The target is an antibiotic biosynthesis monooxygenase family protein from Actinomycetes, or possibly one domain of it. Its site spans helices and neighbouring strands, with hydrophobic side chains bordered by charged ones.

Target sequence: MGVDVYTVIANYRAAPGRGEDVAVALKPHIRATRDEPGCVGFTVNRSIEDPDVFALYEEYLDKAAFKSHVDSAHYQKYVIGEVRPLLRERSVSFYRTVEP

The starting design is a 93-residue minibinder with two helices: GEEEEEEEEEEDIELLLKYLKLILEAIEKAIQQAFNALESMIKSGASASEVLKAIEEDLEELQNMIRLYYQDIEMLLAFILEDLEEEEEEEEQ

Modelled complex:
Amino acid sequence: MGVDVYTVIANYRAAPGRGEDVAVALKPHIRATRDEPGCVGFTVNRSIEDPDVFALYEEYLDKAAFKSHVDSAHYQKYVIGEVRPLLRERSVSFYRTVEP
Amino acid sequence: GEEEEEEEEEEDIELLLKYLKLILEAIEKAIQQAFNALESMIKSGASASEVLKAIEEDLEELQNMIRLYYQDIEMLLAFILEDLEEEEEEEEQ
């Protein structure tokens, strides 16, 4: 039983050796994101082959819910303030559910 | 109506300013850390070649940091512009 969701896939590459700092900074962000009323799912995954690489799989009720996520205090504090300076590369892309 | 639009616009502007402040603080911290590292390197007797390489690396890291933060600003501005376009469409109807 699926739900049409606004899916966000983000990929992070930390500066060499900074993966653990990224993981630490993301933990409170994960908890806060999952508490958002518009968040359907939020999973941060660390690469098995490269500890500095992460894949974020995010699901929101709609685009407005994602806007609320990026407007949040925890996004500003943890993503913008703490994680972004630790990264070498970042990408984000957006998807709709094909068959919910 | 108009009160909701003004509050949303004020919130968008406040969010943009908060992002810019965080970004500028992060850039300032990075510059200070780079300077401290270069100063320590020089005091320890590093060659001119080693110092120049370190400066190049610091500049590349700073450029990368700015590039990534610009992506955050682009996304935020896209949301703001999208909100303004929705408001214009409602007024034109």

All structures and binding effects here are computed estimates, untested by experiment. Each round makes replacements in the current lead, the best binder so far.

## Round 1: L15A, N64D, F79L

Q: Would L15A, N64D and F79L change how the starting design binds?

A: Yes, it is predicted to bind far more weakly. Originally, binder Leu15 rests against target Asp71, Asn64 hydrogen-bonds to the target backbone at Leu87 and Arg88, and Phe79 meets target Lys63 and Phe66. The variant cannot be placed reliably, so contacts cannot identify a culprit.

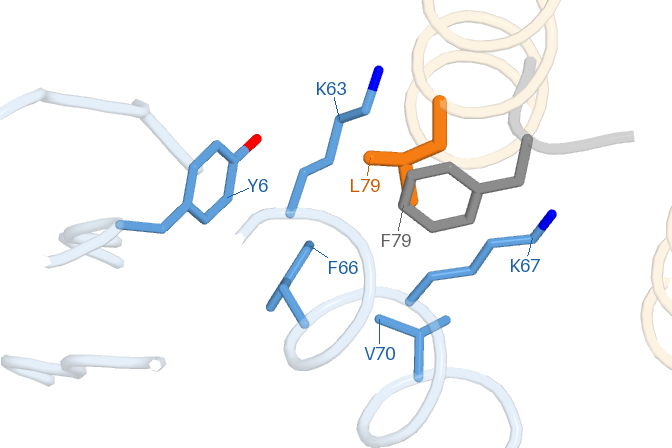
F79L near target Lys63 and Phe66, with the old side chain gray, the new one orange and target residues blue. Each close-up shows one of several predicted models, with close polar atoms joined by dashes; the discussion ignores those that don't recur across predictions.

## Round 2: K18R, Y19L, F79L

Q: Relative to the starting design, is the K18R, Y19L, F79L variant tighter or looser?

A: Tighter, by prediction, and it becomes the current lead. Binder Arg18 forms a salt bridge with target Asp71, where lysine lay against Gln76. Leu19 keeps only target Ile80 among tyrosine's partners, while Leu79 adds target Phe94 and a backbone hydrogen bond to Lys63. Charge pairing and a better hydrophobic fit may both contribute.

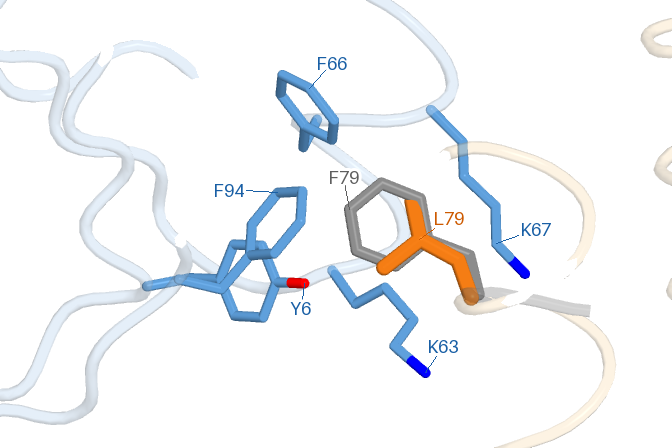
F79L near target Lys63, Phe66 and Phe94, with the old binder laid onto the new pose.

## Round 3: L19N, M65F

Q: I only have budget for variants that improve binding. Does L19N with M65F qualify?

A: It doesn't; predicted binding goes down. Binder Phe65 sits more fully against target Pro85 than methionine did, but Asn19 gives up target Ile80 and only grazes Val70. Losing that hydrophobic contact may outweigh the gain.

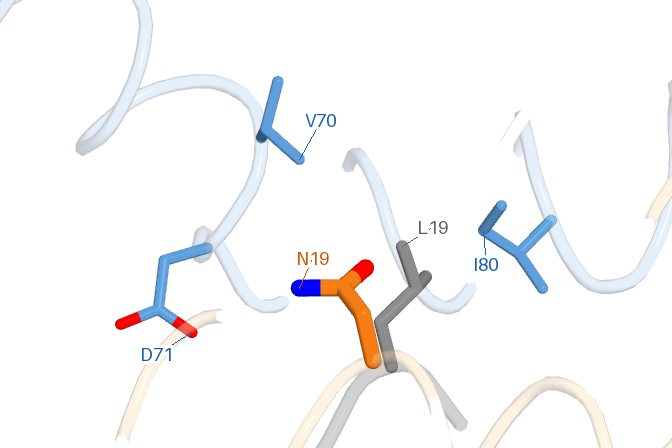
L19N beside target Val70, Asp71 and Ile80.

## Round 4: E8G, Y69A, L79Y

Q: Would E8G, Y69A and L79Y bind any differently from the current lead?

A: Yes, far more weakly in the model. In the lead, binder Glu8 pairs with target Lys67, Tyr69 holds target Ile80 and Arg84, and Leu79 meets target Phe66 and Phe94. With all three changed, no dependable arrangement emerges, and their effects cannot be separated.

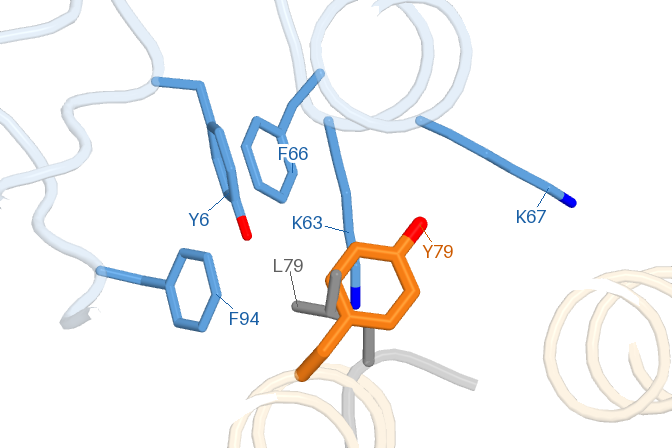
L79Y among target Lys63, Phe66 and Phe94.

## Round 5: Y69W, L79M

Q: Is the Y69W, L79M variant a tighter or looser binder than the current lead?

A: Much looser, by prediction. Binder Trp69 loses tyrosine's hydrogen bond to the target Ile80 backbone and finds no stable partner. Met79 trades target Phe94 for Lys67. Either replacement could be costly, although both preserve the general character of the side chain.

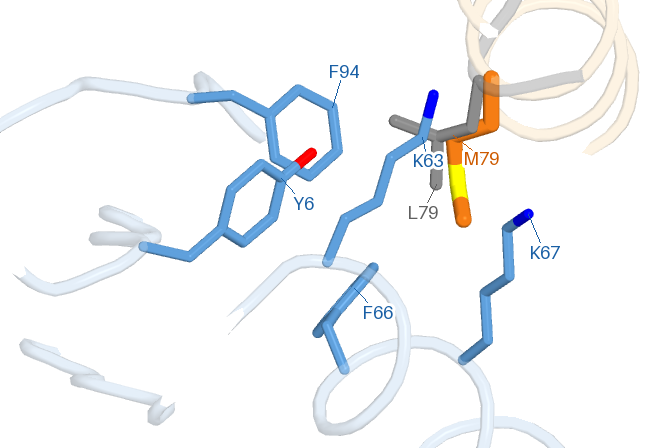
L79M near target Phe66, Lys67 and Phe94.

## Round 6: Y69V

Q: If only improvements make the budget, does Y69V qualify?

A: It doesn't; computed binding falls sharply. Binder Val69 keeps neither the hydrogen bond to target Ile80 nor the packing against Ile80 and Arg84, and binder Leu19 also slips off Ile80. Since tryptophan loses these contacts too, the position seems to need tyrosine's particular reach and hydroxyl.

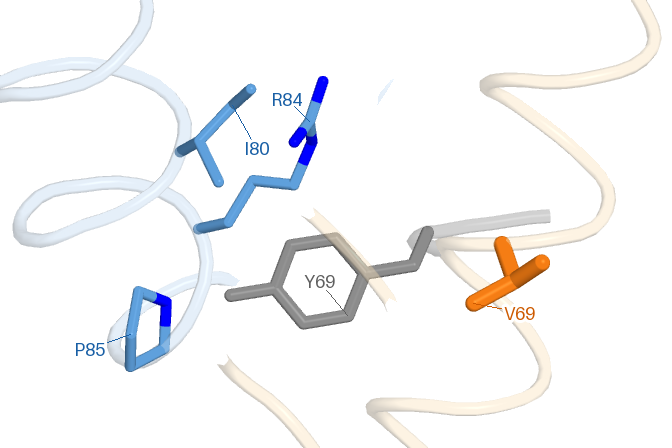
Y69V beside target Ile80, Arg84 and Pro85.

## Round 7: L15A

Q: Would L15A alone change how the current lead binds?

A: Yes, it is predicted to bind more strongly, and the replacement is kept. Binder Ala15 still touches target Asp71, while binder Asp72, Met75 and Leu79 gain target Ile80, Val70 and Lys67, respectively. A smaller side chain may let the second helix settle closer. With L15A and F79L both now in the lead, suspicion for round 1 falls on N64D, though the backgrounds differ.

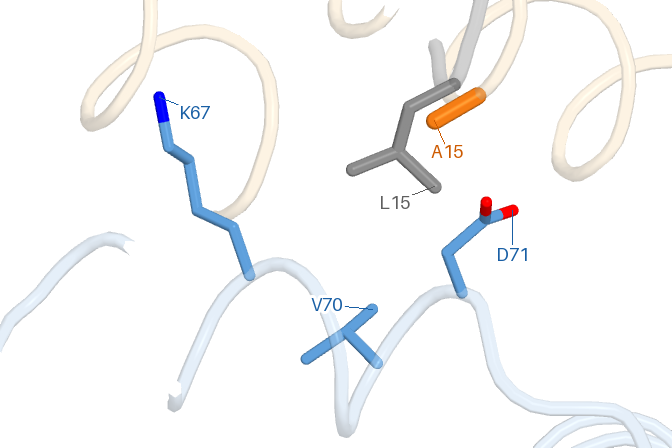
L15A near target Lys67, Val70 and Asp71.

## Round 8: L22I, L79Y

Q: Against the current lead, is L22I with L79Y tighter or looser?

A: Far looser in the model. Binder Ile22 retains target Gln76 and Ile80, but Tyr79 loses target Phe94 and the backbone hydrogen bond to Lys63. Binder Ala15 and Arg18 also leave target Asp71. Tyrosine may be too bulky here, although its effect is not isolated.

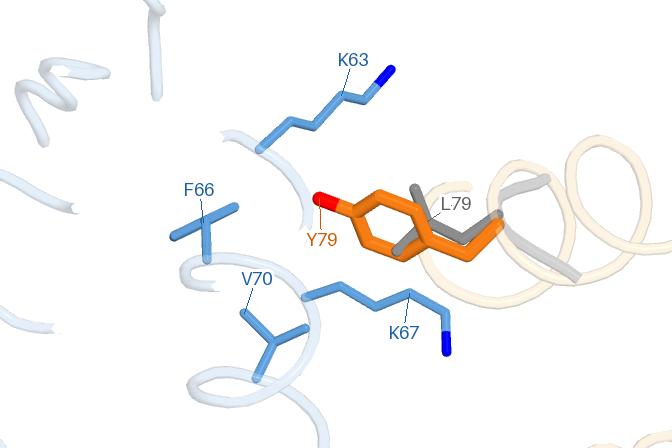
L79Y near target Lys63, Phe66 and Lys67, with the old binder laid onto the new pose.

## Round 9: R18P, E82I

Q: Does R18P with E82I earn a place on a budget reserved for better binders?

A: It doesn't; predicted binding drops steeply. Binder Pro18 loses arginine's salt bridge to target Asp71, and Ile82 touches target Lys63 without glutamate's complementary charge. Proline may also distort the first helix.

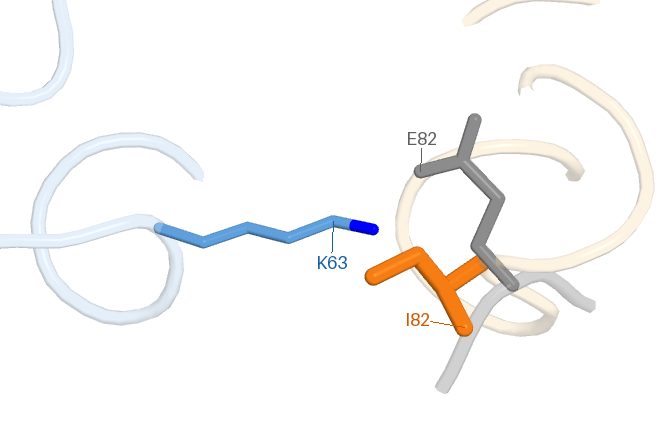
E82I beside target Lys63.

## Round 10: N36E, M75Q

Q: Would N36E and M75Q make any difference to binding?

A: Yes, it is expected to be far weaker. Binder position 36 has no lasting target contact either way. Met75 lies among target Phe66, Val70, Val92 and Phe94, whereas Gln75 keeps only Phe66 of these and hydrogen-bonds to target Tyr75 and Arg90. Those polar bonds apparently cannot repay the lost hydrophobic packing.

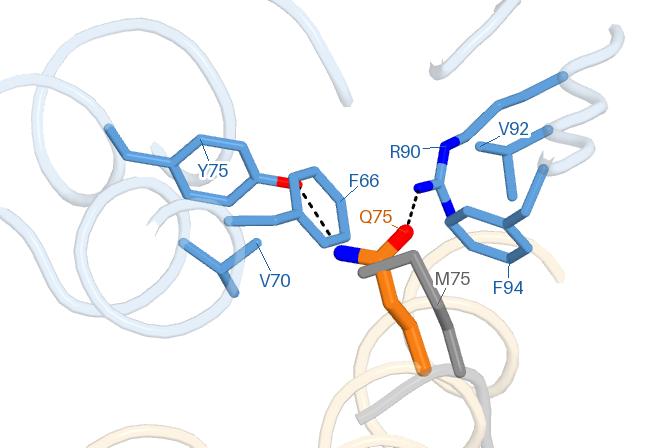
M75Q among target Phe66, Val70, Tyr75, Arg90, Val92 and Phe94.

## Round 11: M75V, E82I

Q: Is the M75V, E82I variant tighter or looser than the current lead?

A: Much looser, by prediction. Its placement is too uncertain to show new contacts. Valine is probably too short to fill the hydrophobic patch under binder Met75, and isoleucine cannot reproduce the salt bridge from binder Glu82 to target Lys63.

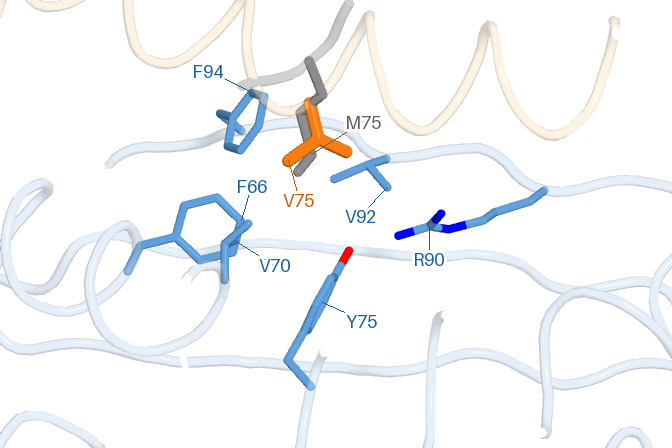
M75V near target Phe66, Val70, Val92 and Phe94.

## Round 12: R18N, D83Y

Q: I can only fund gains in binding. Does R18N with D83Y qualify?

A: It doesn't; modelled binding goes far down. Binder Asn18 merely brushes target Gln76 instead of pairing with Asp71, and Tyr83 abandons aspartate's salt bridges to target Lys63 and Lys67. Both replacements remove a complementary charge, which plausibly explains the loss.

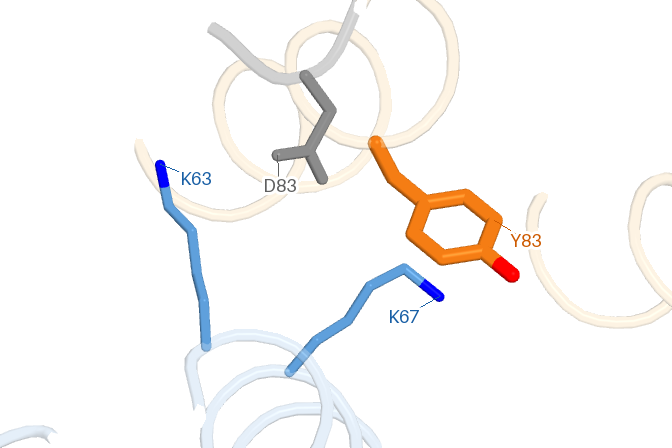
D83Y beside target Lys63 and Lys67.

## Round 13: G1S, L22A

Q: Would G1S and L22A leave the binder holding the target any differently?

A: Yes, more strongly by prediction, and both carry forward. Binder position 1 forms no consistent contact before or after. Ala22 keeps target Gln76 but releases Ile80, while binder Met65 gains target Pro85 and binder Asp72 hydrogen-bonds to target Tyr75. Trimming the first helix may again help seat the second, though neither replacement is tested alone.

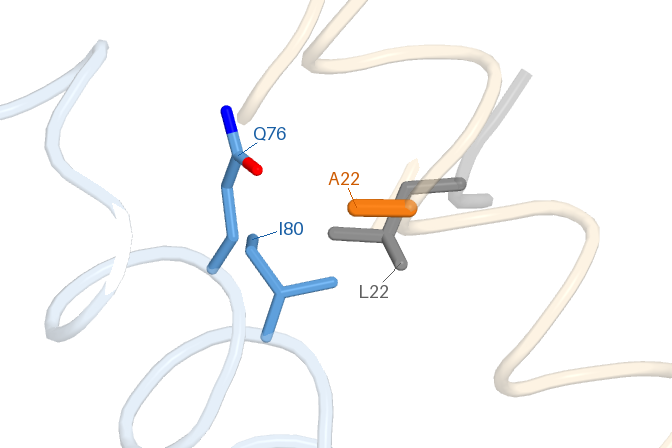
L22A beside target Gln76 and Ile80.

## Round 14: L76W

Q: Relative to the current lead, is L76W tighter or looser?

A: Neither; predicted affinity is about the same, so the lead stays. Binder Leu76 only skims target Lys67, while tryptophan lies against Lys67 and Val70. However, binder Glu8 and Leu79 lose their hold on that lysine, perhaps cancelling the gain.

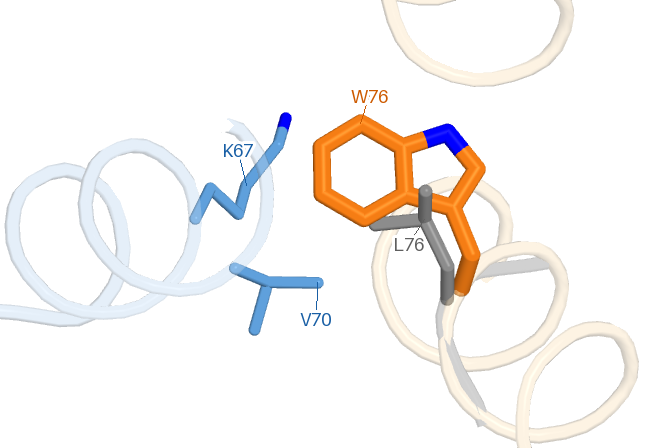
L76W beside target Lys67 and Val70.

## Round 15: A37Y, L76W

Q: With a budget for improvements only, does A37Y with L76W qualify?

A: It doesn't; computed binding is essentially flat. Binder Tyr37, like alanine, does not engage the target. Trp76 again meets target Lys67 and Val70, but binder Leu79 loses Lys67 and binder Asp72 loses its bond to target Tyr75, suggesting another even trade.

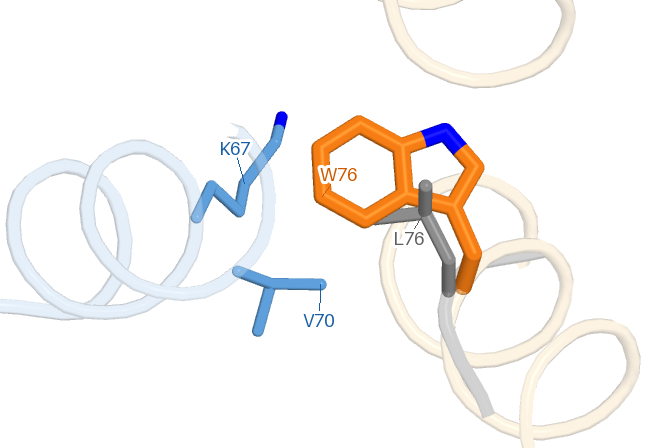
L76W with target Lys67 and Val70.

## Round 16: L68A, Q71D, D72W

Q: Would L68A, Q71D and D72W alter binding?

A: Yes, it is predicted to be far weaker. In the lead, binder Leu68 covers target Leu87 and Glu89, Gln71 grazes target Arg90, and Asp72 forms salt bridges with target Arg84 and Arg90. The variant has no trustworthy bound structure. Swapping that acid for a bulky ring is a plausible cause, but the other replacements may share the blame.

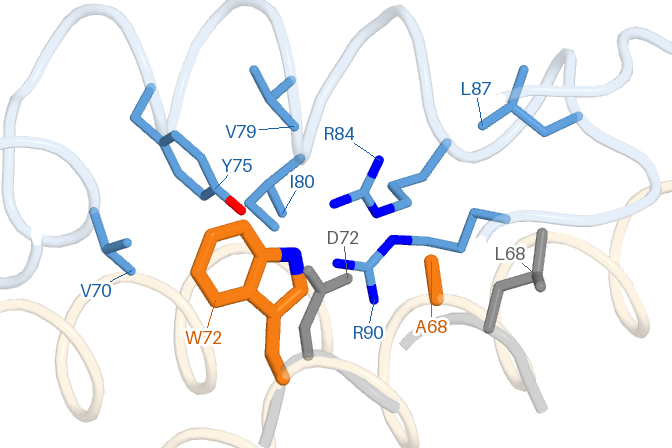
D72W and L68A near target Arg84, Leu87 and Arg90, with the variant laid onto the earlier design's pose.

## Round 17: A22P

Q: Is A22P tighter or looser than the current lead?

A: Looser, in the model. Binder Pro22 adds target Ile80 to alanine's Gln76 contact, yet binder Glu8, Ala15 and Leu79 lose target Lys67, Asp71 and Phe94, respectively. Proline lacks the backbone hydrogen that helices rely on, so a bend could explain these distant losses.

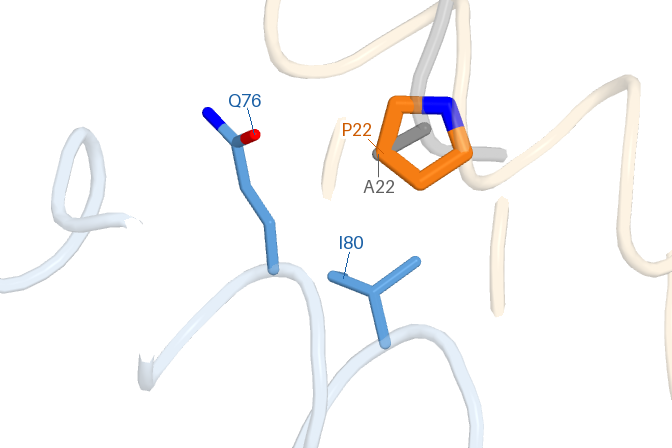
A22P beside target Gln76 and Ile80.

## What this target wants

The best design comes from round 13 and carries G1S, L15A, K18R, Y19L, L22A and F79L. It is predicted to bind far better than the start, with a confidently modelled interface.

Final sequence: SEEEEEEEEEEDIEALLRLLKAILEAIEKAIQQAFNALESMIKSGASASEVLKAIEEDLEELQNMIRLYYQDIEMLLALILEDLEEEEEEEEQ

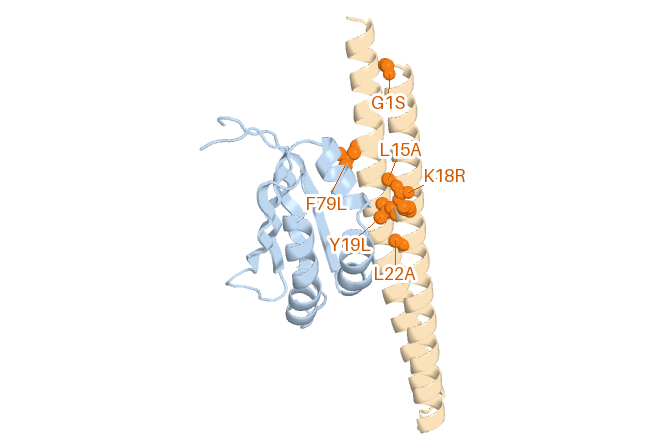
The final complex, with the target pale blue, the binder pale orange and side chains that differ from the start as orange spheres.

The predictions favor an interface carried mainly by the binder's second helix. Met75 and Leu79 supply aliphatic side chains for the patch around target Phe66 and Phe94, while Tyr69 combines ring packing with a hydrogen bond to the target Ile80 backbone.

Around this core, they favor complementary charges: binder Asp72 for target Arg84 and Arg90, binder Glu82 and Asp83 for the target's Lys63 and Lys67 region, and binder Arg18 for target Asp71. The evidence for these comes from combined replacements. On the first helix, the preferred design has small side chains at 15 and 22 and leucine at 19.

The predictions argue against proline in that helix, replacing Tyr69, polar or short residues at binder position 75, tyrosine at 79, and removing paired charges. Extra bulk at binder positions 37 and 76 brings no expected benefit.